# Reviewing a nanobody against a Rokubacteria carrier domain

The binder covers a largely helical face of a carrier domain-containing protein from a Candidatus Rokubacteria bacterium. This surface combines aromatic and aliphatic side chains with several aspartates.

Target sequence: MVPKPTEIGEALERFLRSAFSIREGDSGFDRDAQLYDSGFVDSAGVVELIDFLESTFDVGLQDDDVFSDEFTTINGISAIVHQRLATRVSPDEATGTDAARVAPPDR

Starting nanobody: EVQLVESGGGLVQPGGSLRLSCVGSGRIFRYNIVGWYRQAPGQEPEFLARILLDVLTSYADSVKGRFTISRDLAKSTVYLQMDYLKPEDTAVYYCNARTSSGKEQAWGQGTQVTVSS

The predicted pose of the binder on its target:
Amino acid sequence: MVPKPTEIGEALERFLRSAFSIREGDSGFDRDAQLYDSGFVDSAGVVELIDFLESTFDVGLQDDDVFSDEFTTINGISAIVHQRLATRVSPDEATGTDAARVAPPDR
Amino acid sequence: EVQLVESGGGLVQPGGSLRLSCVGSGRIFRYNIVGWYRQAPGQEPEFLARILLDVLTSYADSVKGRFTISRDLAKSTVYLQMDYLKPEDTAVYYCNARTSSGKEQAWGQGTQVTVSS
């Protein structure tokens, strides 16, 4: 049975609070807080986060998942993990890169 | 405000190497994702490589194994090591820095790389 996004989010929040000593009631940390831009998760932390997700949910995260705008919050990560688990039954072609969303300035 | 300055471009022979640098100033520490892109005249921009913080990397298939991205957070600098250069690598190379949320980004001015015998 595929866990719901809210169940994934509960496990992920518990992990992050424990791993990074984030106190209950911290108004700057919620399911939509920016994990990297706000400094809650650093370089070592992102490696641990990915290891936690892949081992806990038996999921393989792709580069486009990890570099996506959604892989920046508990809710966004939970949705990505859920989507990966839900699509296992019918394997699909790989999605394209996120490069088309970023363009250099005109010259 | 954030500013990015690329350097290290130039003329190189096929099979040669170059190391590009992208130096950031201002609040660059907020920009956790940095990438390299290139554009040749008359072509669409091409993603090459990206790095999250200083640890997770991703590469376009066209450069995997030849290009290496790295970041020195203390120096506010991202590097692109380019080996085994081909004439097809001739382009203007840009660095891009963005917040992981994608809400803010900055581009450098670009540096010309020319691979010609």

Numbering is sequential along each chain, with no antibody scheme applied. All structures and binding effects here are computed predictions, not laboratory measurements. Each trial mutates the working design, meaning the best nanobody so far, and is compared with it.

## Trial 1: threonine in place of Arg50, phenylalanine in place of Leu56, aspartate in place of Ser100

Seemingly, this variant's predicted affinity is far lower than the working design's. It has no reliable pose, so only the old contacts offer clues. Binder Arg50 in CDR2 forms a salt bridge with target Asp64, and binder Leu56 rests on target Val46. In CDR3, Ser100 hydrogen-bonds to target Asp37, which an aspartate might repel.

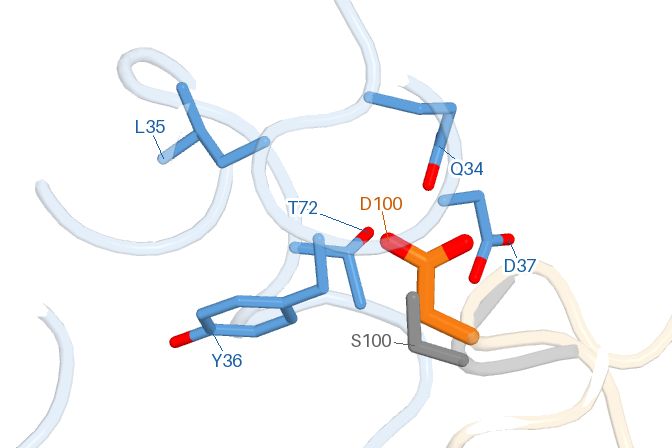
Aspartate (orange) in place of Ser100 (gray), overlaid on the earlier pose near target Tyr36 and Asp37 (blue). Throughout, dashed lines are the polar contacts of just the one model drawn; the text counts only contacts that most of the models share.

## Trial 2: phenylalanine in place of Ile33, glutamate in place of Arg50, histidine in place of Thr99

This trio versus the working design in predicted binding: a large advantage to the working design. No dependable complex emerges. Binder Ile33 in CDR1 lies against target Phe67, while binder Thr99 only grazes target Asp37. Glutamate reverses the charge facing target Asp64, a plausible liability, though its effect is not isolated.

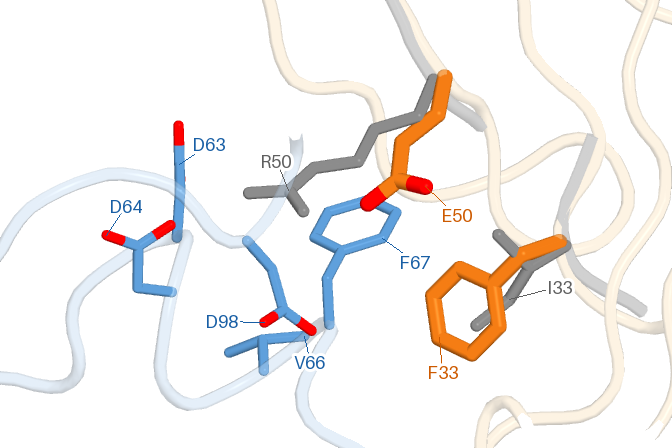
Glutamate in place of Arg50 and phenylalanine in place of Ile33, overlaid on the earlier pose near target Asp64 and Phe67.

## Trial 3: serine in place of Leu53, histidine in place of Thr99, aspartate in place of Ser100

Introduced into the working design, these mutations produce a large predicted loss in binding and leave the pose uncertain. Serine shrinks the CDR2 side chain lying against target Asp42, and aspartate again brings negative charge toward target Asp37. Either could matter, as could the histidine.

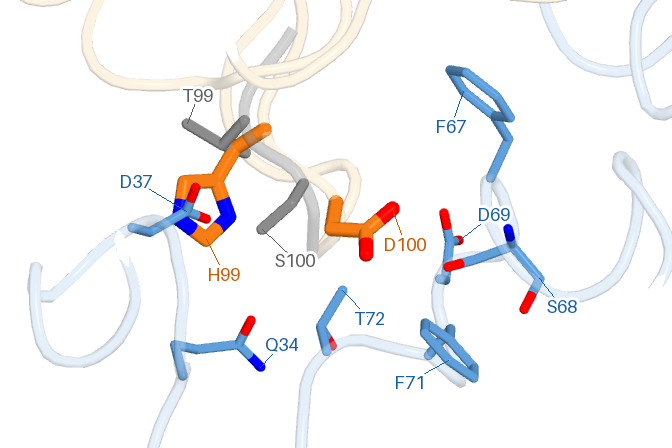
Aspartate in place of Ser100 and histidine in place of Thr99, overlaid on the earlier pose near target Asp37 and Asp69.

## Trial 4: valine in place of Leu56

Valine at 56: a better binder, by prediction. The leucine rests on target Val46, whereas the shorter valine meets target Phe67. Binder Leu53 picks up Val46, and binder Ser101 adds a hydrogen bond to target Asp37. Packing is lost between binder Val55 and target Ser43, and between Ser101 and target Gln34. The smaller side chain may let CDR2 settle more comfortably on the hydrophobic patch. This variant becomes the working design.

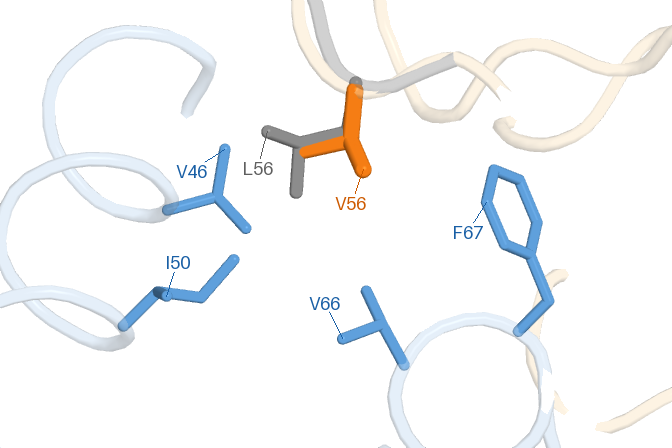
Valine in place of Leu56, with target Val46 and Phe67.

## Trial 5: tyrosine in place of Asp54

As long as this tyrosine is included, the binder is expected to underperform the working design. The CDR2 aspartate hydrogen-bonds to target Ser43. Tyrosine packs against that serine and bonds to it through its own backbone, while binder Thr99 loses touch with target Asp37. A compact carboxylate probably suits the serine better than a bulky ring does.

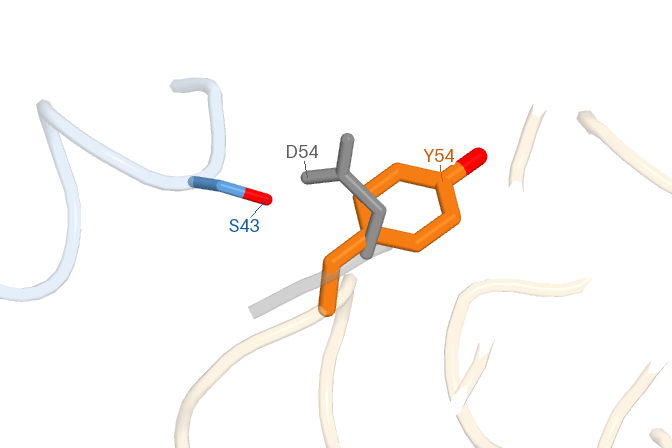
Tyrosine in place of Asp54, beside target Ser43.

## Trial 6: glutamine in place of Arg50

Summed up briefly, glutamine here is predicted to be far worse. It still lies against target Phe67 but, being neutral, cannot keep the salt bridge to target Asp64. Smaller contacts shift too, with binder Leu53 leaving target Val46 and binder Ser100 reaching target Thr72. This single mutation suggests that packing alone cannot replace the arginine's charge.

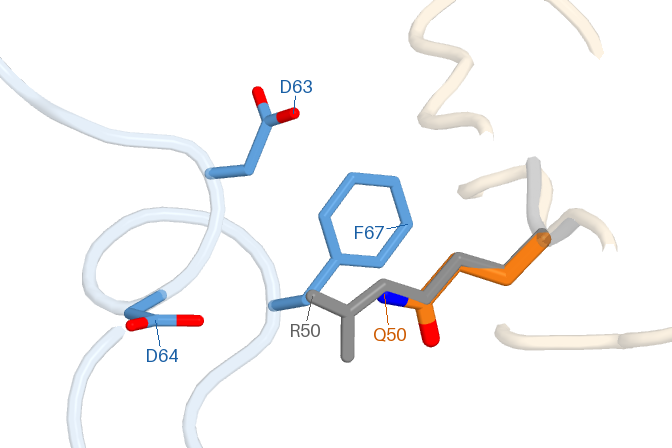
Glutamine in place of Arg50, with target Asp64 and Phe67.

## Trial 7: aspartate in place of Asn32

The aspartate variant's computed affinity appears far lower than the working design's. The CDR1 asparagine packs against target Tyr36 and hydrogen-bonds to its backbone and to target Asp37. Aspartate has nearly the same shape, but lacks the amide donor and sets a negative charge beside Asp37. The backbone hydrogen bonds from binder Ser100 and Ser101 to Asp37 also disappear, so repulsion may unsettle CDR3 as well.

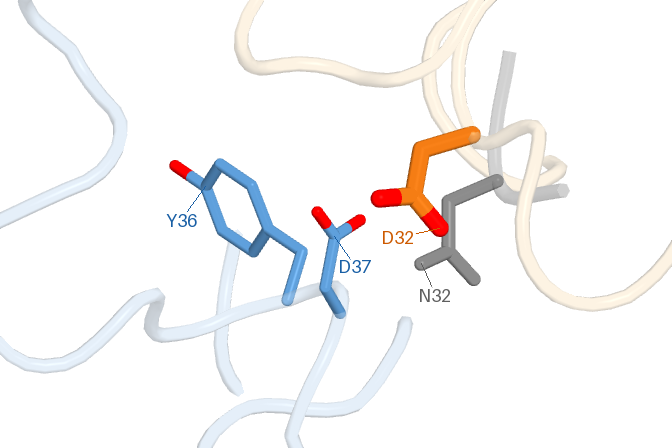
Aspartate in place of Asn32, beside target Tyr36 and Asp37.

## Trial 8: isoleucine in place of Leu53, arginine in place of Val55, tyrosine in place of Gly102

These mutations versus the working design: predicted binding strongly favors the working design. The variant cannot be placed with confidence. Binder Leu53 covers target Asp42 and Val46, binder Val55 meets target Val47, and binder Gly102 skims target Asp69. Altered branching, charge against a hydrophobic helix, or added CDR3 bulk could each be responsible.

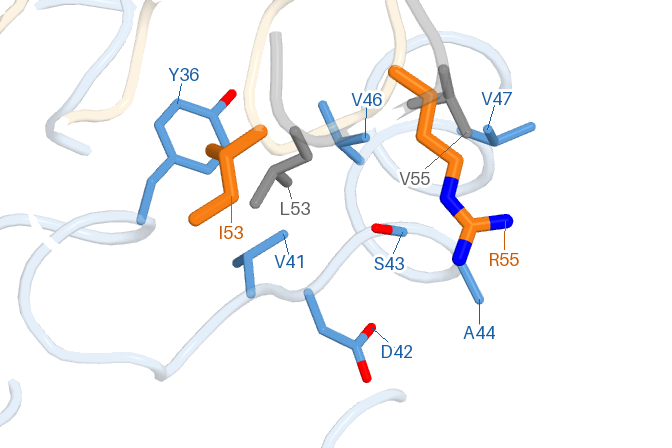
Isoleucine in place of Leu53 and arginine in place of Val55, overlaid on the earlier pose near target Asp42, Val46 and Val47.

## Trial 9: phenylalanine in place of Ile51, alanine in place of Leu53, valine in place of Thr99

Added to the working design, this set brings a steep predicted loss in binding, with no trustworthy pose. Alanine removes most of the side chain covering target Asp42 and Val46. Binder Ile51 hardly reaches target Phe67, so a ring there might instead disturb the nanobody itself. Valine removes a hydroxyl near target Asp37. These effects cannot be separated.

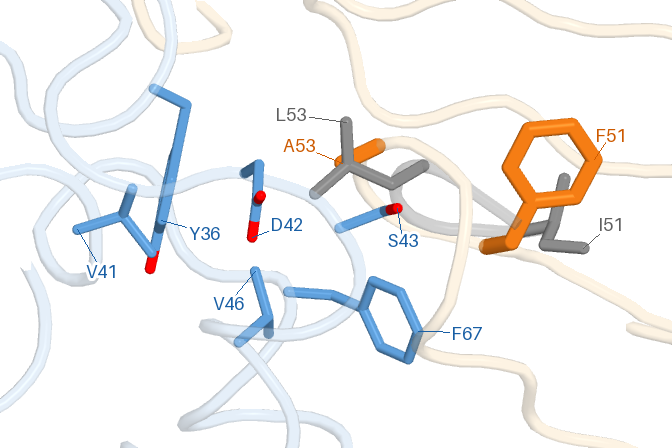
Alanine in place of Leu53 and phenylalanine in place of Ile51, with target Asp42, Val46 and Phe67.

## Trial 10: glycine in place of Ile33

Glycine at 33: a much worse binder in the prediction. The variant finds no convincing pose. Glycine deletes the side chain resting on target Phe67 and makes the backbone more flexible, so this position probably needs hydrophobic bulk.

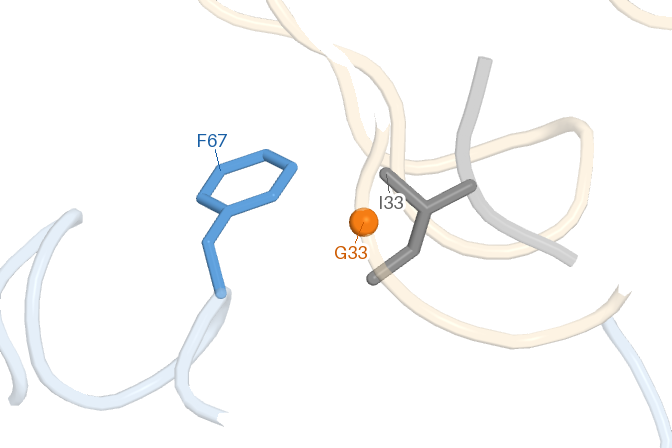
Glycine in place of Ile33, beside target Phe67.

## Trial 11: serine in place of Arg98, arginine in place of Ser100, arginine in place of Ser101

With these mutations included, the binder is expected to fall far short of the working design. Its placement is unresolved. Binder Arg98 normally forms a salt bridge with target Asp69 and bonds to the backbone of target Phe67, while both serines bond to target Asp37. Extra positive charge evidently does not make up for disturbing this arrangement, perhaps because arginines are too large for the serines' places.

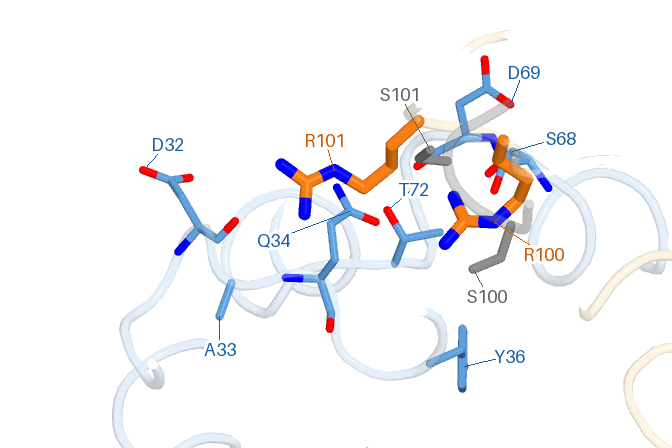
Arginines in place of Ser100 and Ser101, overlaid on the earlier pose near target Gln34, Tyr36 and Asp69.

## Trial 12: isoleucine in place of Leu52

In short, the prediction for this isoleucine is far worse. No reliable pose remains. Binder Leu52 presses on target Phe67, and isoleucine is the same size but branches nearer the backbone. Shape may be critical here, although the contacts alone do not explain so large a loss.

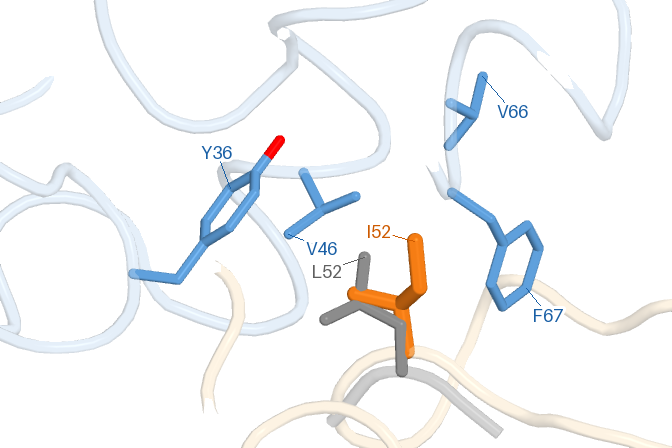
Isoleucine in place of Leu52, with target Tyr36 and Phe67.

## Trial 13: phenylalanine in place of Tyr31, tyrosine in place of Leu53, asparagine in place of Ser101

Seemingly, this variant has higher predicted affinity than the working design. Binder Tyr53 keeps the leucine's contacts with target Asp42 and Val46, extends to target Tyr36 and Ser43, and hydrogen-bonds to the backbone of target Val41. A ring with a polar tip plausibly suits this mixed surface.

Binder Asn101 keeps the backbone bond to target Asp37, loses the serine's other bond to it, and touches target Gln34. Binder position 31 makes no lasting contact before or after. Tyr53 is the likeliest contributor but is not tested alone, and all three mutations join the working design.

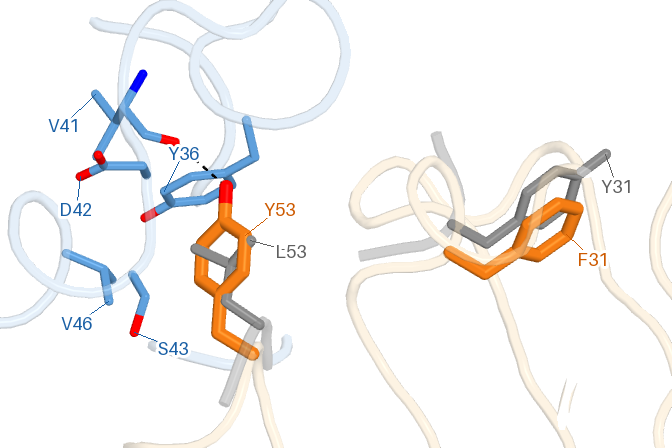
Tyrosine in place of Leu53 and phenylalanine in place of Tyr31, with target Tyr36, Val41, Asp42 and Val46.

## Trial 14: phenylalanine in place of Val55, lysine in place of Thr57, lysine in place of Thr99

This combination versus the working design in modelled binding: a wide advantage to the working design. The pose is indeterminate. Phenylalanine may crowd target Val47, where binder Val55 sits. Both threonines only brush the target, so the old contacts say little about the lysines.

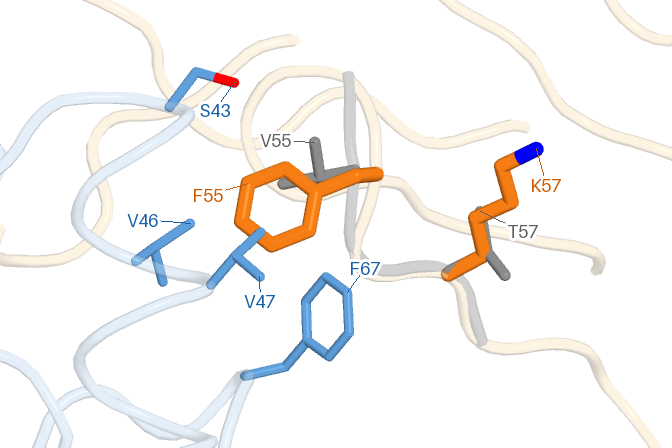
Phenylalanine in place of Val55 and lysine in place of Thr57, overlaid on the earlier pose near target Val47 and Phe67.

## Trial 15: phenylalanine in place of Ile33, methionine in place of Val34, arginine in place of Asn96

Introduced into the working design, these mutations produce a predicted gain in binding. Where the isoleucine reaches only target Phe67, binder Phe33 also meets target Tyr36 and Thr72. In CDR3, Asn96 has no stable partner, but Arg96 forms a salt bridge with target Asp98 and lies against target Val102, both in the target's C-terminal tail. Binder Met34, like the valine, makes no sustained contact.

Binder Leu52 gains contact with target Tyr36, while binder Asn101 largely withdraws from target Gln34 and Asp37. Aromatic packing and the new charge pair may both help, and all three mutations are carried forward. Phe33 also appears in trial 2, which suggests that the loss there stems from its companions or background.

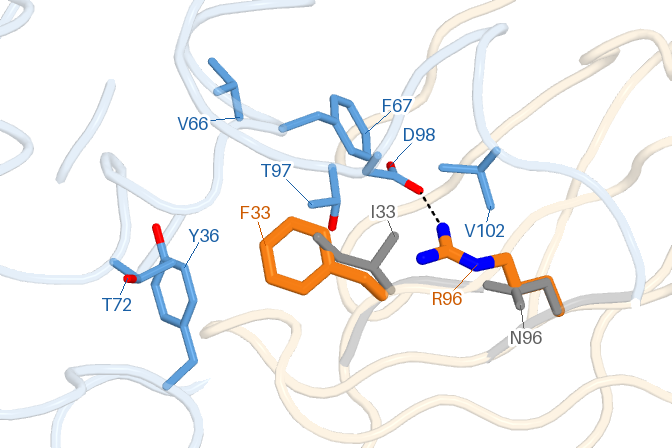
Phenylalanine in place of Ile33 and arginine in place of Asn96, with the old binder overlaid on the new pose near target Tyr36, Phe67 and Asp98.

## Trial 16: asparagine in place of Arg50, histidine in place of Ser58, arginine in place of Gly102

These three mutations: a far worse binder, as computed. Binder Asn50 stays on target Phe67 and bonds to target Asp98, but the salt bridge to target Asp64 is gone. Binder His58 hydrogen-bonds to Asp64 instead of the serine's partner, target Asp63. Binder Arg102 pairs with target Asp69 and Asp98, while binder Arg98 loses its bonds to Asp69 and Phe67. The new contacts apparently cannot replace those of the original arginines.

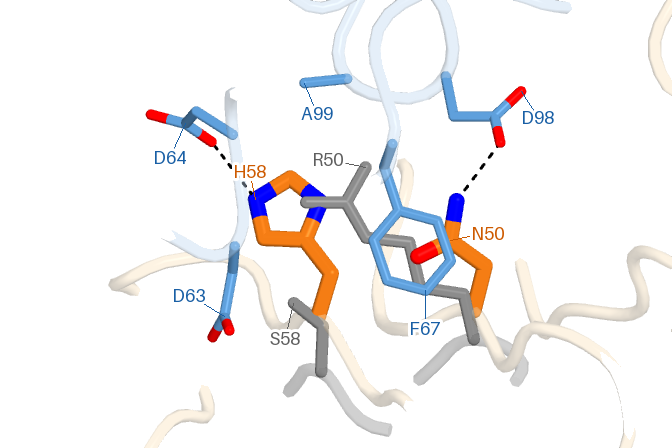
Asparagine in place of Arg50 and histidine in place of Ser58, with target Asp63, Asp64 and Phe67.

## Trial 17: tyrosine in place of Asp54, serine in place of Asn101, methionine in place of Gly102

As long as this set is included, the binder is predicted to trail the working design by a wide margin. Binder Ser101 regains contact with target Gln34 and Asp37, but binder Tyr54 touches target Ser43 without a hydrogen bond. Binder Met102 lies against target Asp69, whose salt bridge with binder Arg98 disappears. As in trial 16, a side chain at binder position 102 may be displacing that arginine.

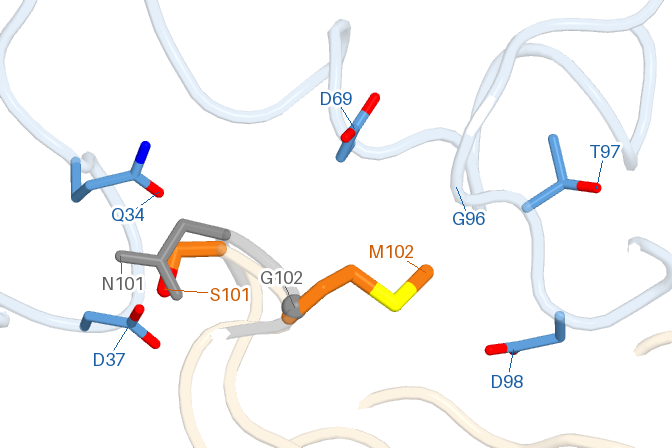
Serine in place of Asn101 and methionine in place of Gly102, with target Gln34, Asp37 and Asp69.

## Trial 18: asparagine in place of Tyr53, threonine in place of Ser100, serine in place of Asn101

In brief, this variant is predicted to be far worse. It yields no credible pose. Asparagine gives up the ring spanning target Tyr36, Asp42, Ser43 and Val46, and threonine adds a methyl where binder Ser100 bonds to target Asp37. Serine at 101 occurs in earlier working designs, making it the least likely cause.

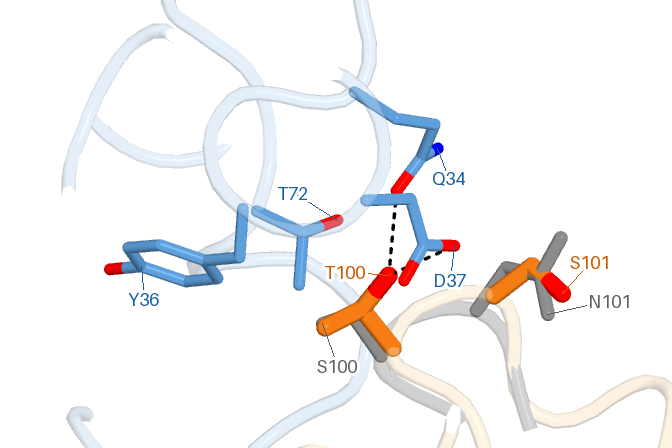
Threonine in place of Ser100 and serine in place of Asn101, with target Gln34, Asp37 and Thr72.

## The final design

The best design overall comes from trial 15 and carries Phe31, Phe33, Met34, Tyr53, Val56, Arg96 and Asn101. It is predicted to bind far better than the starting nanobody, with a confidently modelled interface.

Final nanobody: EVQLVESGGGLVQPGGSLRLSCVGSGRIFRFNFMGWYRQAPGQEPEFLARILYDVVTSYADSVKGRFTISRDLAKSTVYLQMDYLKPEDTAVYYCRARTSNGKEQAWGQGTQVTVSS

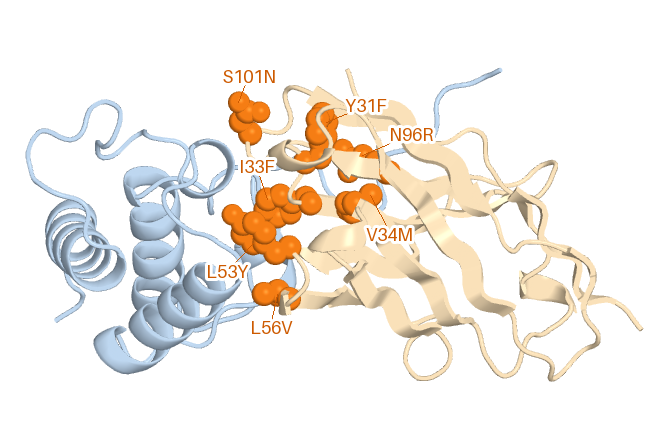
The final complex, with the target pale blue, the binder pale orange and the side chains that differ from the start as orange spheres.

## What this target wants from a binder

The predictions favor close hydrophobic cover over target Tyr36 and Phe67. The binder supplies phenylalanine at 33, leucine at 52 and valine at 56, with tyrosine at 53 extending toward target Val46 and valine at 55 meeting target Val47.

Around that patch, they favor well-placed polar partners. Binder Arg50 pairs with target Asp64, and binder Arg98 with target Asp69. Neutral donors at binder Asn32 and Ser100 serve target Asp37, while binder Asp54 and Ser58 bond to target Ser43 and Asp63, respectively.

In the final model, binder Arg96 and Arg98 also pair with target Asp98, and framework residues including Tyr37, Pro45 and Trp107 cover the target's tail from Val102 to Pro105. That tail may be flexible, and no trial isolates its contribution.

The single mutations argue against negative charge at binder position 32, glycine at 33, a neutral replacement at 50, isoleucine at 52 and tyrosine at 54. Shrinking binder residue 53 or enlarging binder Gly102 also looks unfavorable, though that evidence comes only from combined mutations.